Substitutions in a minibinder against a bacterial stress-response A/B barrel protein

A proline set in a helix marks the site on the target, a bacterial stress-response A/B barrel domain-containing protein. Valine and leucine side chains lie near it, along with several acidic residues. Every structure and binding outcome described here comes from computation, and none from measurement.

Target sequence: MFIHSVYFWLKPALSAQDHQTFLEGIASLTEIETVAHGYWGKPAATDRPIIEKGYSYGLVLVFKDQEAHDAYQVDPVHDLFRERCSPFWNRVTIFDTVQEA

Starting design, a 94-residue minibinder: SARFLVELDGREYEVQDFIGEDQADLRPLADEYAGLREAGEDPSDELIVALITALRRHAKRLPADSLQARVFRVAARSASRQFHRQEEERRRRQ

In silico complex, binder last:
Amino acid sequence: MFIHSVYFWLKPALSAQDHQTFLEGIASLTEIETVAHGYWGKPAATDRPIIEKGYSYGLVLVFKDQEAHDAYQVDPVHDLFRERCSPFWNRVTIFDTVQEA
Amino acid sequence: SARFLVELDGREYEVQDFIGEDQADLRPLADEYAGLREAGEDPSDELIVALITALRRHAKRLPADSLQARVFRVAARSASRQFHRQEEERRRRQ
């Protein structure tokens, strides 16, 4: 399993329409053909000092392997998302994890 | 009207022939895509992605081995190739 975890810090002054466009964009990424499982949402209501809670939305995509992830990266849905929605965030952090046997 | 044609297993199919009442959202997308292609114009990135997304969603709801589902998946791959051709063309102009 290849696990692609993405955390977005959105700009604080986004219009309601731009915010909605971003949420529709995230949802569309979960529908890309090579995505086995996709989940997204807001930070959980946890507050231990070590927990990163500063992001606006998290996205977790599970792929069968790295080849499936690489195909996702060049999918037209992904390209359009990046083009339309990249102006909406100040920061993105990505963790790519390979499942241990 | 303009035909969205795809090839599957050496045979040509018109995608619009497979759009029924349960796939009504596909018809305006496929018609606009095919119309622009026939006119020699590039469809917008937004139109191509909307078409791909709708084709994939409907294919998932059908029996995977059905001709309808296979035509929709081939159509989505065809539209993806067109998207990439347009991206490559834009890079060459720079």
């Amino acid at each position: 399993m290849f696990i692609h975890s993405v955390y977005f810090w959105l700009k604080p002054a986004l219009s309601a329409q731009d915010h909605q466009t971003f949420l529709e964009g995230i949802a569309s990424l979960t529908e890309i053909e090579t995505v086995a499982h996709g989940y997204w949402g807001k930070p959980a209501a946890t507050d231990r000092p070590i927990i990163e809670k500063g992001y606006s939305y998290g996205l977790v995509l599970v792929f069968k392997d790295q080849e499936a992830h690489d195909a996702y990266q060049v999918d037209p849905v992904h390209d359009l998302f990046r083009e339309r929605c990249s102006p909406f965030w100040n920061r993105v952090t990505i963790f790519d994890t390979v499942q241990e046997a | 009207s303009a035909r969205f044609l795809v090839e599957l297993d050496g045979r040509e199919y018109e995608v619009q022939d497979f759009i029924g009442e349960d796939q009504a959202d596909l018809r305006p997308l496929a018609d606009e895509y095919a119309g622009l292609r026939e006119a020699g114009e590039d469809p917008s990135d937004e139109l191509i992605v909307a078409l791909i997304t709708a084709l994939r969603r409907h294919a998932k709801r059908l029996p995977a081995d059905s001709l309808q589902a296979r035509v929709f998946r081939v159509a989505a791959r065809s539209a993806s190739r067109q998207f990439h051709r347009q991206e490559e063309e834009r890079r060459r102009r720079q």

The binder meets the site with its second and third helices, placing Val49, Ile52, Ser80, Phe83 and His84 against target Pro76. All substitutions are in the binder, and each variant is built on and compared with the running best, initially the starting design.

Variant 1. The substitutions are Arg56 to Gln in helix 2, with Phe83 to Gln and Glu87 to Asp in helix 3. Arg56 forms a salt bridge with target Asp75, Phe83 rests on target Pro76 and Asp79, and Glu87 lies near the like-charged Asp79. Predicted binding is much weaker, and the binder cannot be placed reliably. Removing both a charge pair and an aromatic contact may be responsible.

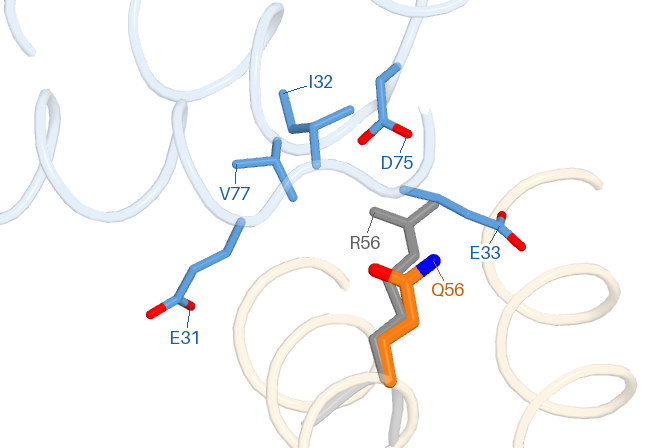
Arg56 to Gln, overlaid on the earlier pose, with the old side chain gray, the new one orange and target Glu31, Ile32, Glu33, Asp75 and Val77 blue. Here and below, any dashes link polar atoms that lie close in one sampled model; the text follows the consensus of the predictions, so the two can differ.

Variant 2. Asp45 to Ile removes a helix 2 carboxylate that sits near another on target Glu83. The substitution is expected to hurt. The modelled pose is uncertain, so contacts offer no explanation, though the position may prefer a polar side chain.

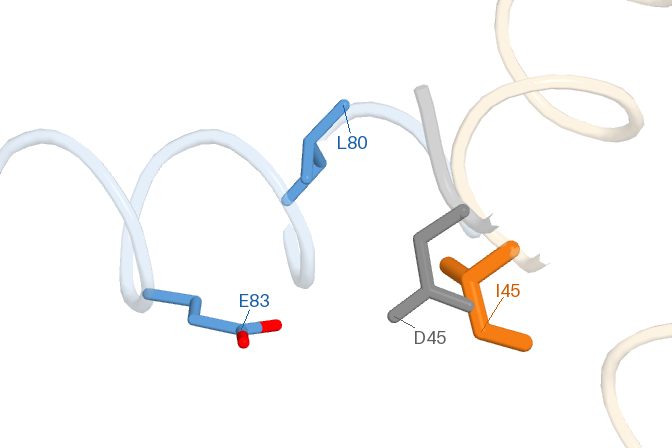
Asp45 to Ile, beside target Leu80 and Glu83.

Variant 3. His84 to Phe replaces a helix 3 residue that hydrogen-bonds to the backbone of target Val74 and leans on target Pro76. The result is a large predicted loss, with no dependable pose. The larger, nonpolar ring may fit poorly so close to the target backbone.

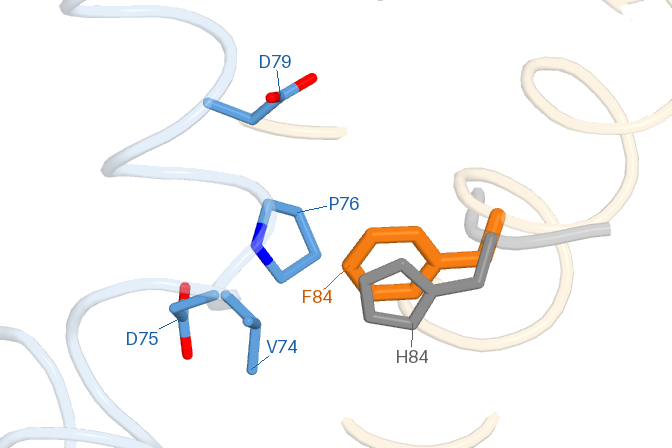
His84 to Phe, with target Val74, Asp75, Pro76 and Asp79.

Variant 4. Asp45 to Glu, Arg57 to Met and Ser80 to Leu come together. Asp45 lies near target Glu83, Arg57 in helix 2 pairs with target Glu31, and Ser80 in helix 3 touches target Pro76. This is expected to be a much weaker binder, and its placement is unresolved. A lost salt bridge or crowding at the proline could each contribute.

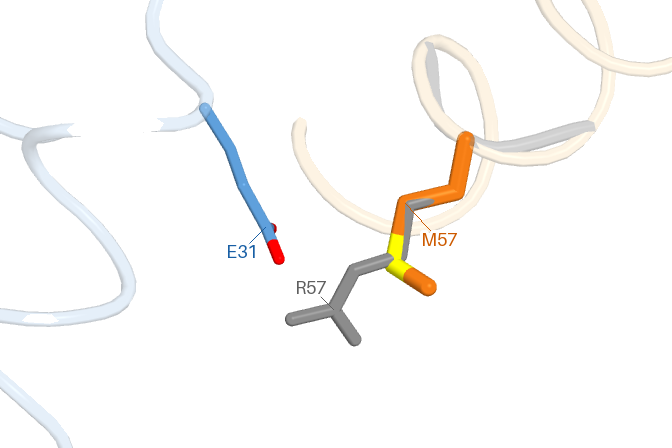
Arg57 to Met, overlaid on the earlier pose beside target Glu31.

Variant 5. Thr53 to Val and Arg56 to Tyr alter neighboring turns of helix 2. Thr53 only grazes target Glu31 and Val77, while Arg56 pairs with target Asp75. Predicted binding is much stronger, and both substitutions enter the running best. Val53 settles against the two residues that threonine grazed. Tyr56 lies along target Glu31, Ile32, Glu33 and Asp75, hydrogen-bonding to the last. Nearby, binder Ile52 gains contact with target Val77, Arg57 packs against target Glu31, and Lys60 bonds to the backbone of target Thr30. The pair probably seats the whole helix more closely.

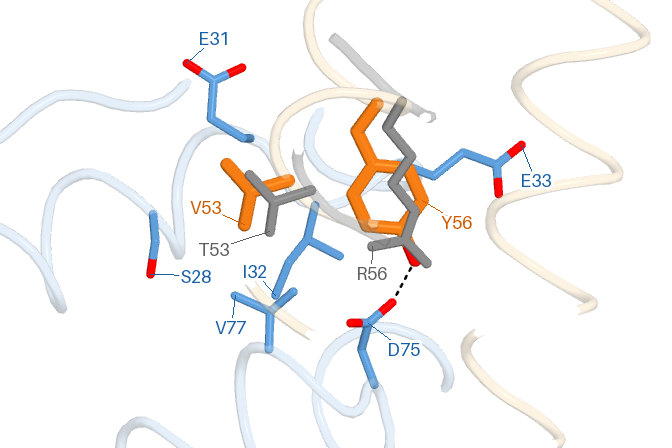
Arg56 to Tyr and Thr53 to Val, with target Glu31, Ile32, Glu33, Asp75 and Val77.

Variant 6. Tyr56 to Arg accompanies Phe83 to Tyr and Glu87 to Lys. Tyr56 spans target Glu31 to Glu33 and Asp75, Phe83 covers target Pro76 and Asp79, and Glu87 faces that same Asp79. Predicted binding is about the same, so the running best stands. Arg56 pairs with target Asp75, Tyr83 adds a hydrogen bond to target Asp79, and Lys87 bridges target Asp79 and Glu83. Binder Ile52, Val53 and Lys60 lose contacts, so gains on helix 3 may be offsetting losses on helix 2.

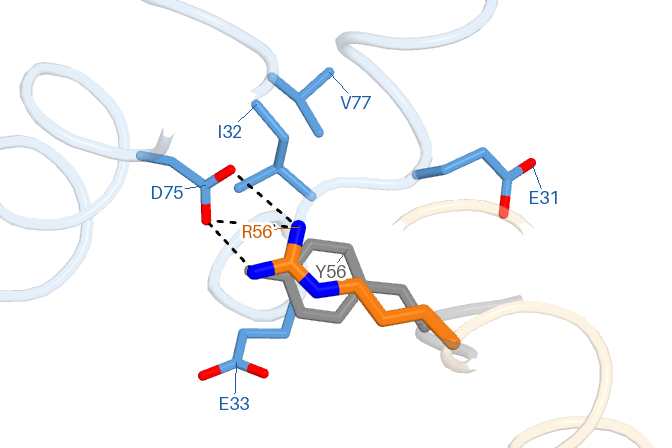
Tyr56 to Arg, with target Glu31, Glu33 and Asp75.

Variant 7. Helix 3 receives Arg77 to Tyr and His84 to Ile. Binder Arg77 forms a salt bridge with target Glu33, and His84 contacts target Val74 and Pro76. Together they are expected to hurt greatly, and no reliable pose emerges. Neither new side chain can reproduce the old polar interaction, but their shares of the loss cannot be separated.

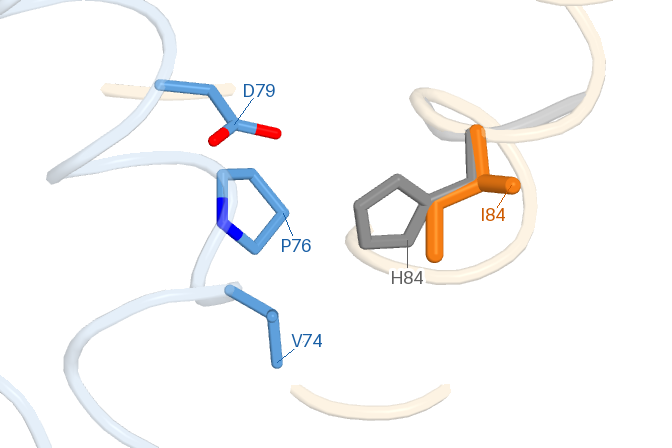
His84 to Ile, overlaid on the earlier pose near target Val74, Pro76 and Asp79.

Variant 8. Glu38 to Ala joins Tyr56 to Arg and Phe83 to Tyr. Glu38, in helix 1, has no lasting target contact, whereas Tyr56 covers target Glu31 to Glu33 and Asp75, and Phe83 meets target Pro76 and Asp79. A large predicted loss follows. Arg56 and Tyr83 interact as in variant 6, and binder Ile52, Val53 and Arg57 lose packing. The comparison suggests that Lys87 supplies the compensation in variant 6, although a cost from Ala38 cannot be excluded.

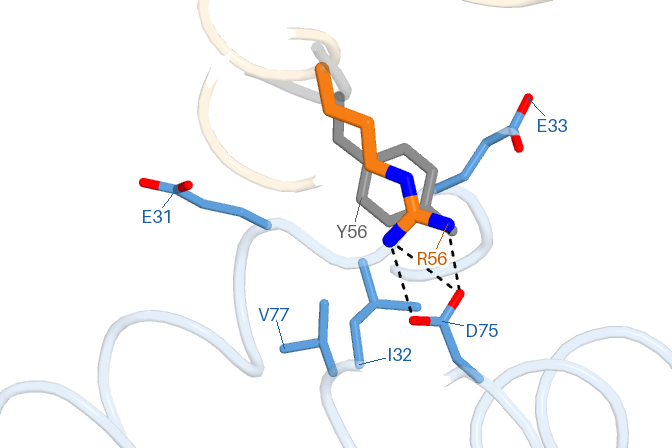
Tyr56 to Arg, near target Glu31, Ile32, Asp75 and Val77.

Variant 9. Ile52 to Met changes a helix 2 residue lying against target Pro76 and Val77. The variant is expected to be a stronger binder and becomes the running best. Met52 touches only the proline, so added contacts do not explain the gain. An unbranched, flexible chain may simply fit that ring more comfortably.

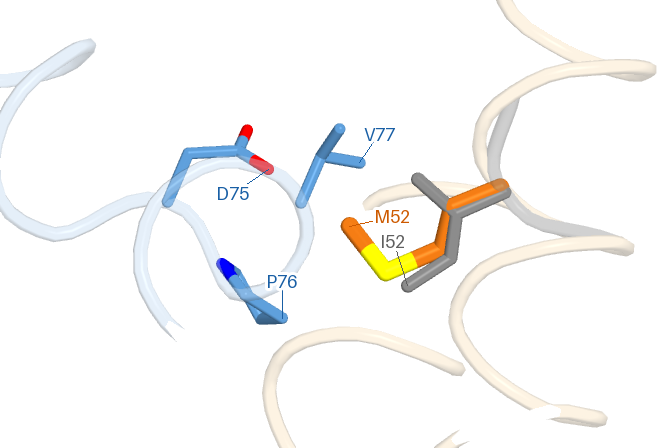
Ile52 to Met, with target Asp75, Pro76 and Val77.

Variant 10. Val49 to Met and Phe83 to Ile affect both contact helices. Val49 nestles among target Pro76, Val77 and Leu80, and Phe83 rests on target Pro76 and Asp79. Predicted binding is far weaker, and the pose is uncertain. Methionine may be too long for the valine's space, or isoleucine may be a poor replacement for a flat ring.

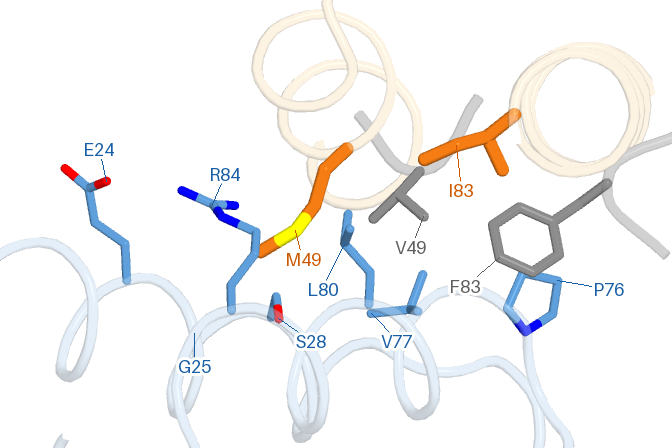
Val49 to Met and Phe83 to Ile, with target residues including Pro76, Val77 and Leu80.

Variant 11. Asp45 to Arg reverses the charge next to target Glu83. Predicted binding is essentially unchanged, and Asp45 stays. Arg45 forms a salt bridge with that glutamate, and binder Glu87 no longer lies close to target Asp79. Both look favorable, but a charge pair may yield little where water competes for it.

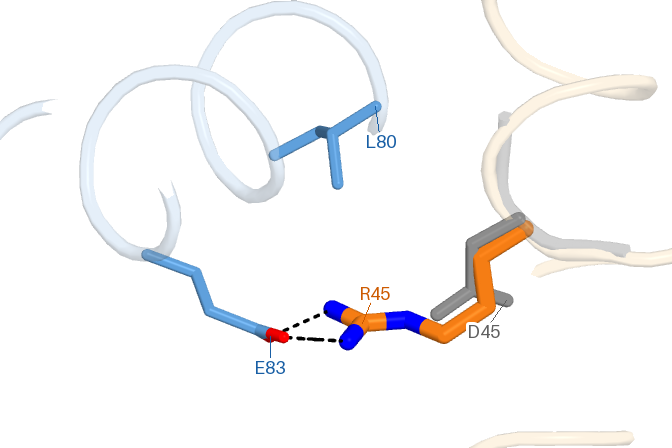
Asp45 to Arg, beside target Leu80 and Glu83.

Variant 12. Tyr56 to Arg, made alone, removes the ring lying across target Glu31 to Glu33 and Asp75. It is expected to hurt greatly. Arg56 pairs with target Asp75, but binder Val53 loses target Glu31 and Val77, and Lys60 loses a bond to the backbone of target Glu31. This isolates the tyrosine's contribution and suggests that its packing also supports its neighbors.

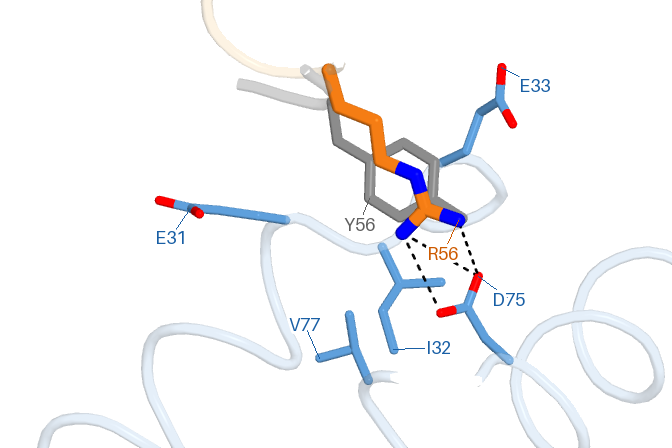
Tyr56 to Arg, among target Glu31, Ile32, Glu33, Asp75 and Val77.

Variant 13. This variant combines Glu46 to Arg, Tyr56 to Ala and Phe83 to Ile. Glu46, in helix 2, brushes target Leu80 and Arg84, while the two rings cover the areas around target Asp75 and Pro76. The predicted loss is large, with no trustworthy placement. Stripping away both aromatic side chains is a likely cause, and the effect of Arg46 remains unknown.

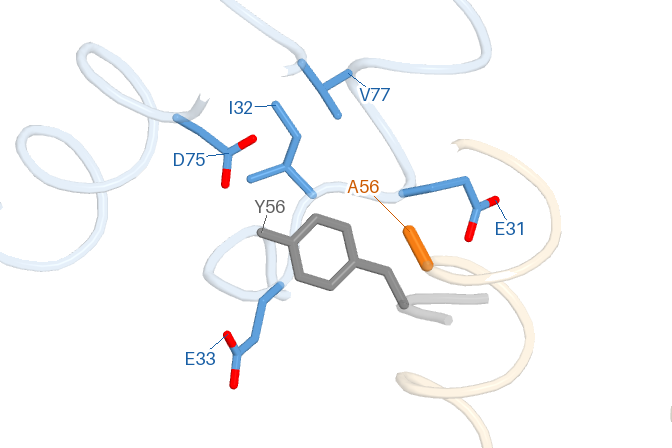
Tyr56 to Ala, with target Glu31, Ile32, Glu33 and Asp75.

Variant 14. Met52 to Ile is made with Tyr56 to Arg and Phe83 to Tyr. Met52 and Phe83 both touch target Pro76, and Tyr56 reaches from target Glu31 to Asp75. The result is expected to be a much weaker binder. Ile52 keeps the proline contact, Arg56 pairs with target Asp75, and Tyr83 hydrogen-bonds to target Asp79. However, binder Val53 loses target Glu31, and Lys60 loses backbone bonds to target Glu31 and Ile32. Removing Tyr56 could by itself account for this.

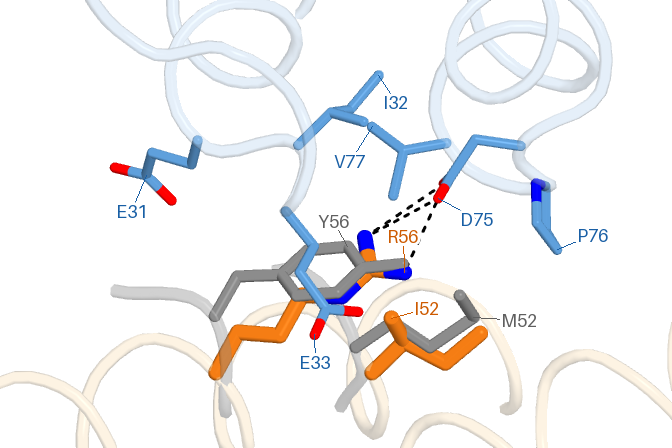
Tyr56 to Arg and Met52 to Ile, with target Glu31, Asp75, Pro76 and Val77.

Variant 15. Glu46 to Asp shortens a side chain in faint contact with target Leu80 and Arg84. Predicted binding is weaker. Asp46 gains a salt bridge with target Arg84, while binder Arg57 loses its own with target Glu31. The new pair may shift helix 2 at the expense of a more useful interaction.

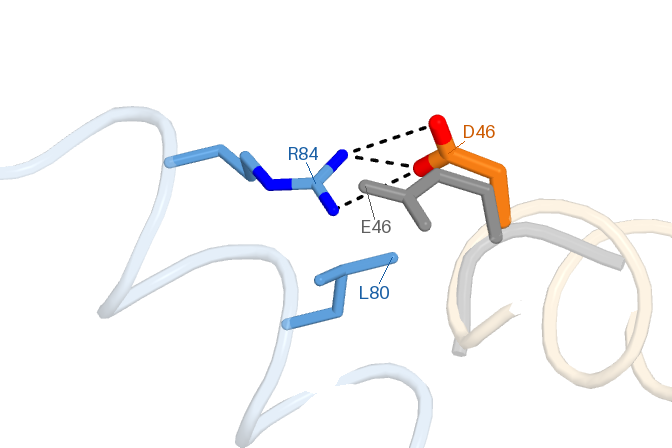
Glu46 to Asp, beside target Leu80 and Arg84.

Variant 16. The substitutions are Glu46 to Leu, Met52 to Leu and Glu87 to Lys. Glu46 skims target Leu80 and Arg84, Met52 touches target Pro76, and Glu87 sits near target Asp79. The combination is expected to help, and all three pass into the running best. Leu46 lies against target Arg84, Leu52 reaches target Pro76 and Val77, and Lys87 packs and pairs with target Asp79. Turning repulsion into attraction fits variants 6 and 8, but the leucines may also contribute.

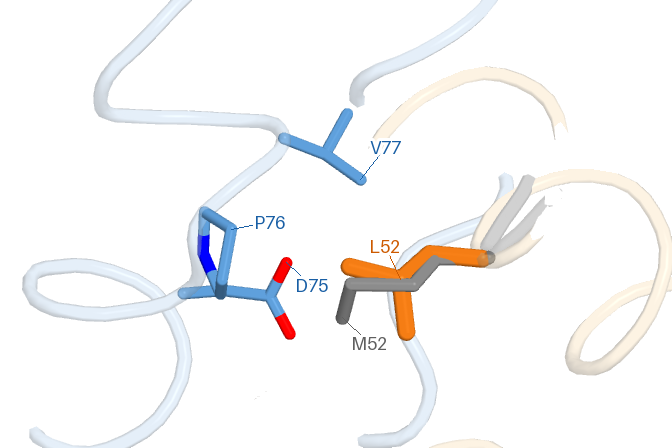
Met52 to Leu, with target Asp75, Pro76 and Val77.

Variant 17. His84 to Val replaces the ring that bonds to the backbone of target Val74 and touches target Pro76. There is no clear predicted gain or loss, and His84 is retained. Val84 makes no persistent contact, and Lys87 loses its packing against target Asp79. The histidine's contacts appear dispensable here, so the loss in variant 3 may reflect bulk, and that in variant 7 the larger isoleucine or the removal of binder Arg77.

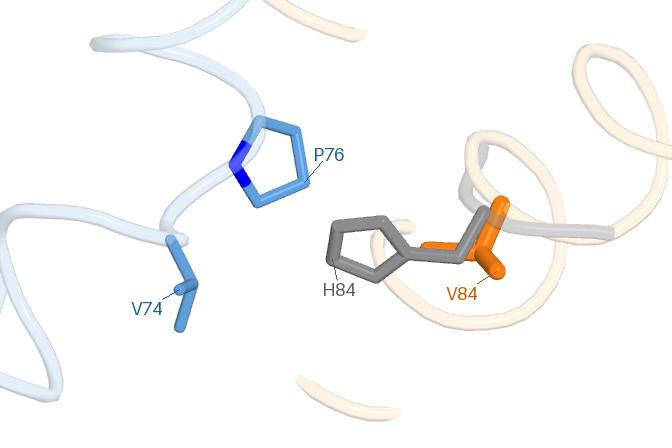
His84 to Val, beside target Val74 and Pro76.

Variant 18. Tyr56 to Arg is made with Lys87 now present, again replacing the ring against target Glu31 to Glu33 and Asp75. Predicted binding is much weaker. Arg56 bridges target Glu33 and Asp75, and Leu46 gains target Leu80, but binder Leu52 and Val53 lose target Val77, and Val53 also loses target Glu31. Even on this acidic surface, added charge pairing seems unable to replace close packing.

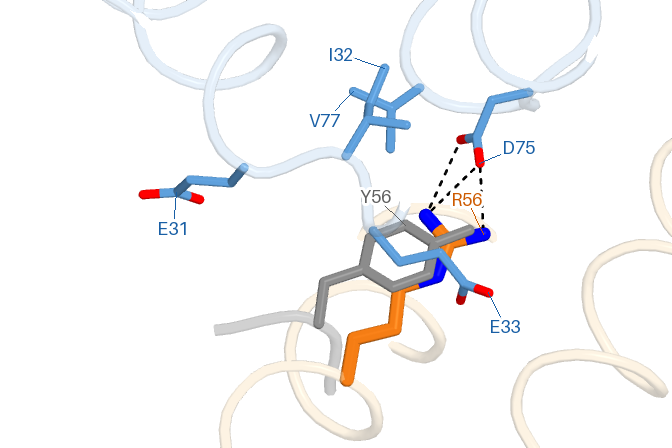
Tyr56 to Arg, near target Glu31, Glu33, Asp75 and Val77.

Variant 19. Leu52 to Ile is paired with Lys60 to Arg in helix 2. Leu52 contacts target Pro76 and Val77, while Lys60 rests on target Glu33 and bonds to the backbone of target Glu31, Ile32 and Val35. The outcome is a predicted loss. Ile52 keeps the same partners, and Arg60 keeps the backbone bonds but trades packing on target Glu33 for a salt bridge with target Glu31. A poorer fit of isoleucine would agree with variant 9, though neither substitution is isolated here.

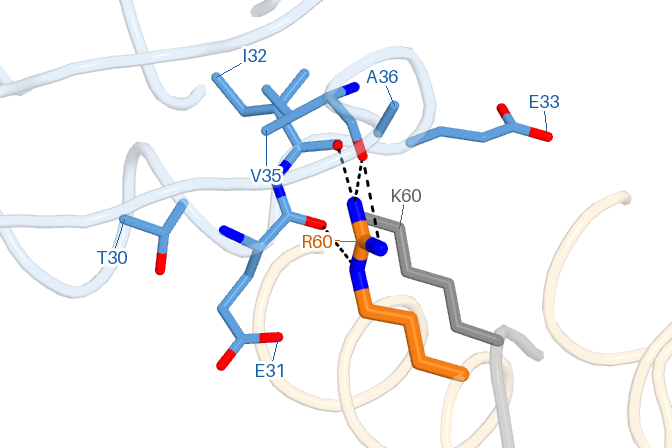
Lys60 to Arg, with target Glu31, Ile32, Glu33 and Val35.

The overall best is variant 16, which is expected to be a much stronger binder than the starting design. It carries Glu46 to Leu, Ile52 to Leu, Thr53 to Val, Arg56 to Tyr and Glu87 to Lys, and its interface is predicted with confidence.

Final sequence: SARFLVELDGREYEVQDFIGEDQADLRPLADEYAGLREAGEDPSDLLIVALLVALYRHAKRLPADSLQARVFRVAARSASRQFHRQKEERRRRQ

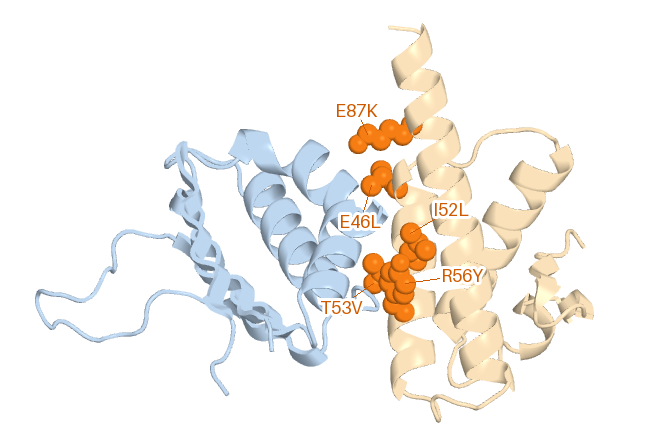
The final complex, with the target pale blue, the binder pale orange and side chains that differ from the start as orange spheres.

For this target, the predictions favor close packing around its Pro76 and Val77, flanked by positive charges. The clearest preference is tyrosine at binder position 56, covering target Glu31 to Glu33 while hydrogen-bonding to target Asp75. The favored binder surface also has compact valines at 49 and 53, leucine or methionine at 52, a small serine at 80 and an aromatic ring at 83, with Leu46 against target Arg84. Around it, binder Arg57, Arg77 and Lys87 pair with target Glu31, Glu33 and Asp79, respectively, and Lys60 bonds to the target backbone. Most of these choices are supported only by combined substitutions.

The predictions disfavor arginine at binder position 56, phenylalanine at 84, isoleucine at 45 and aspartate at 46. A new salt bridge alone does not ensure a predicted gain, least of all when it costs the packing that seats helix 2 on the target.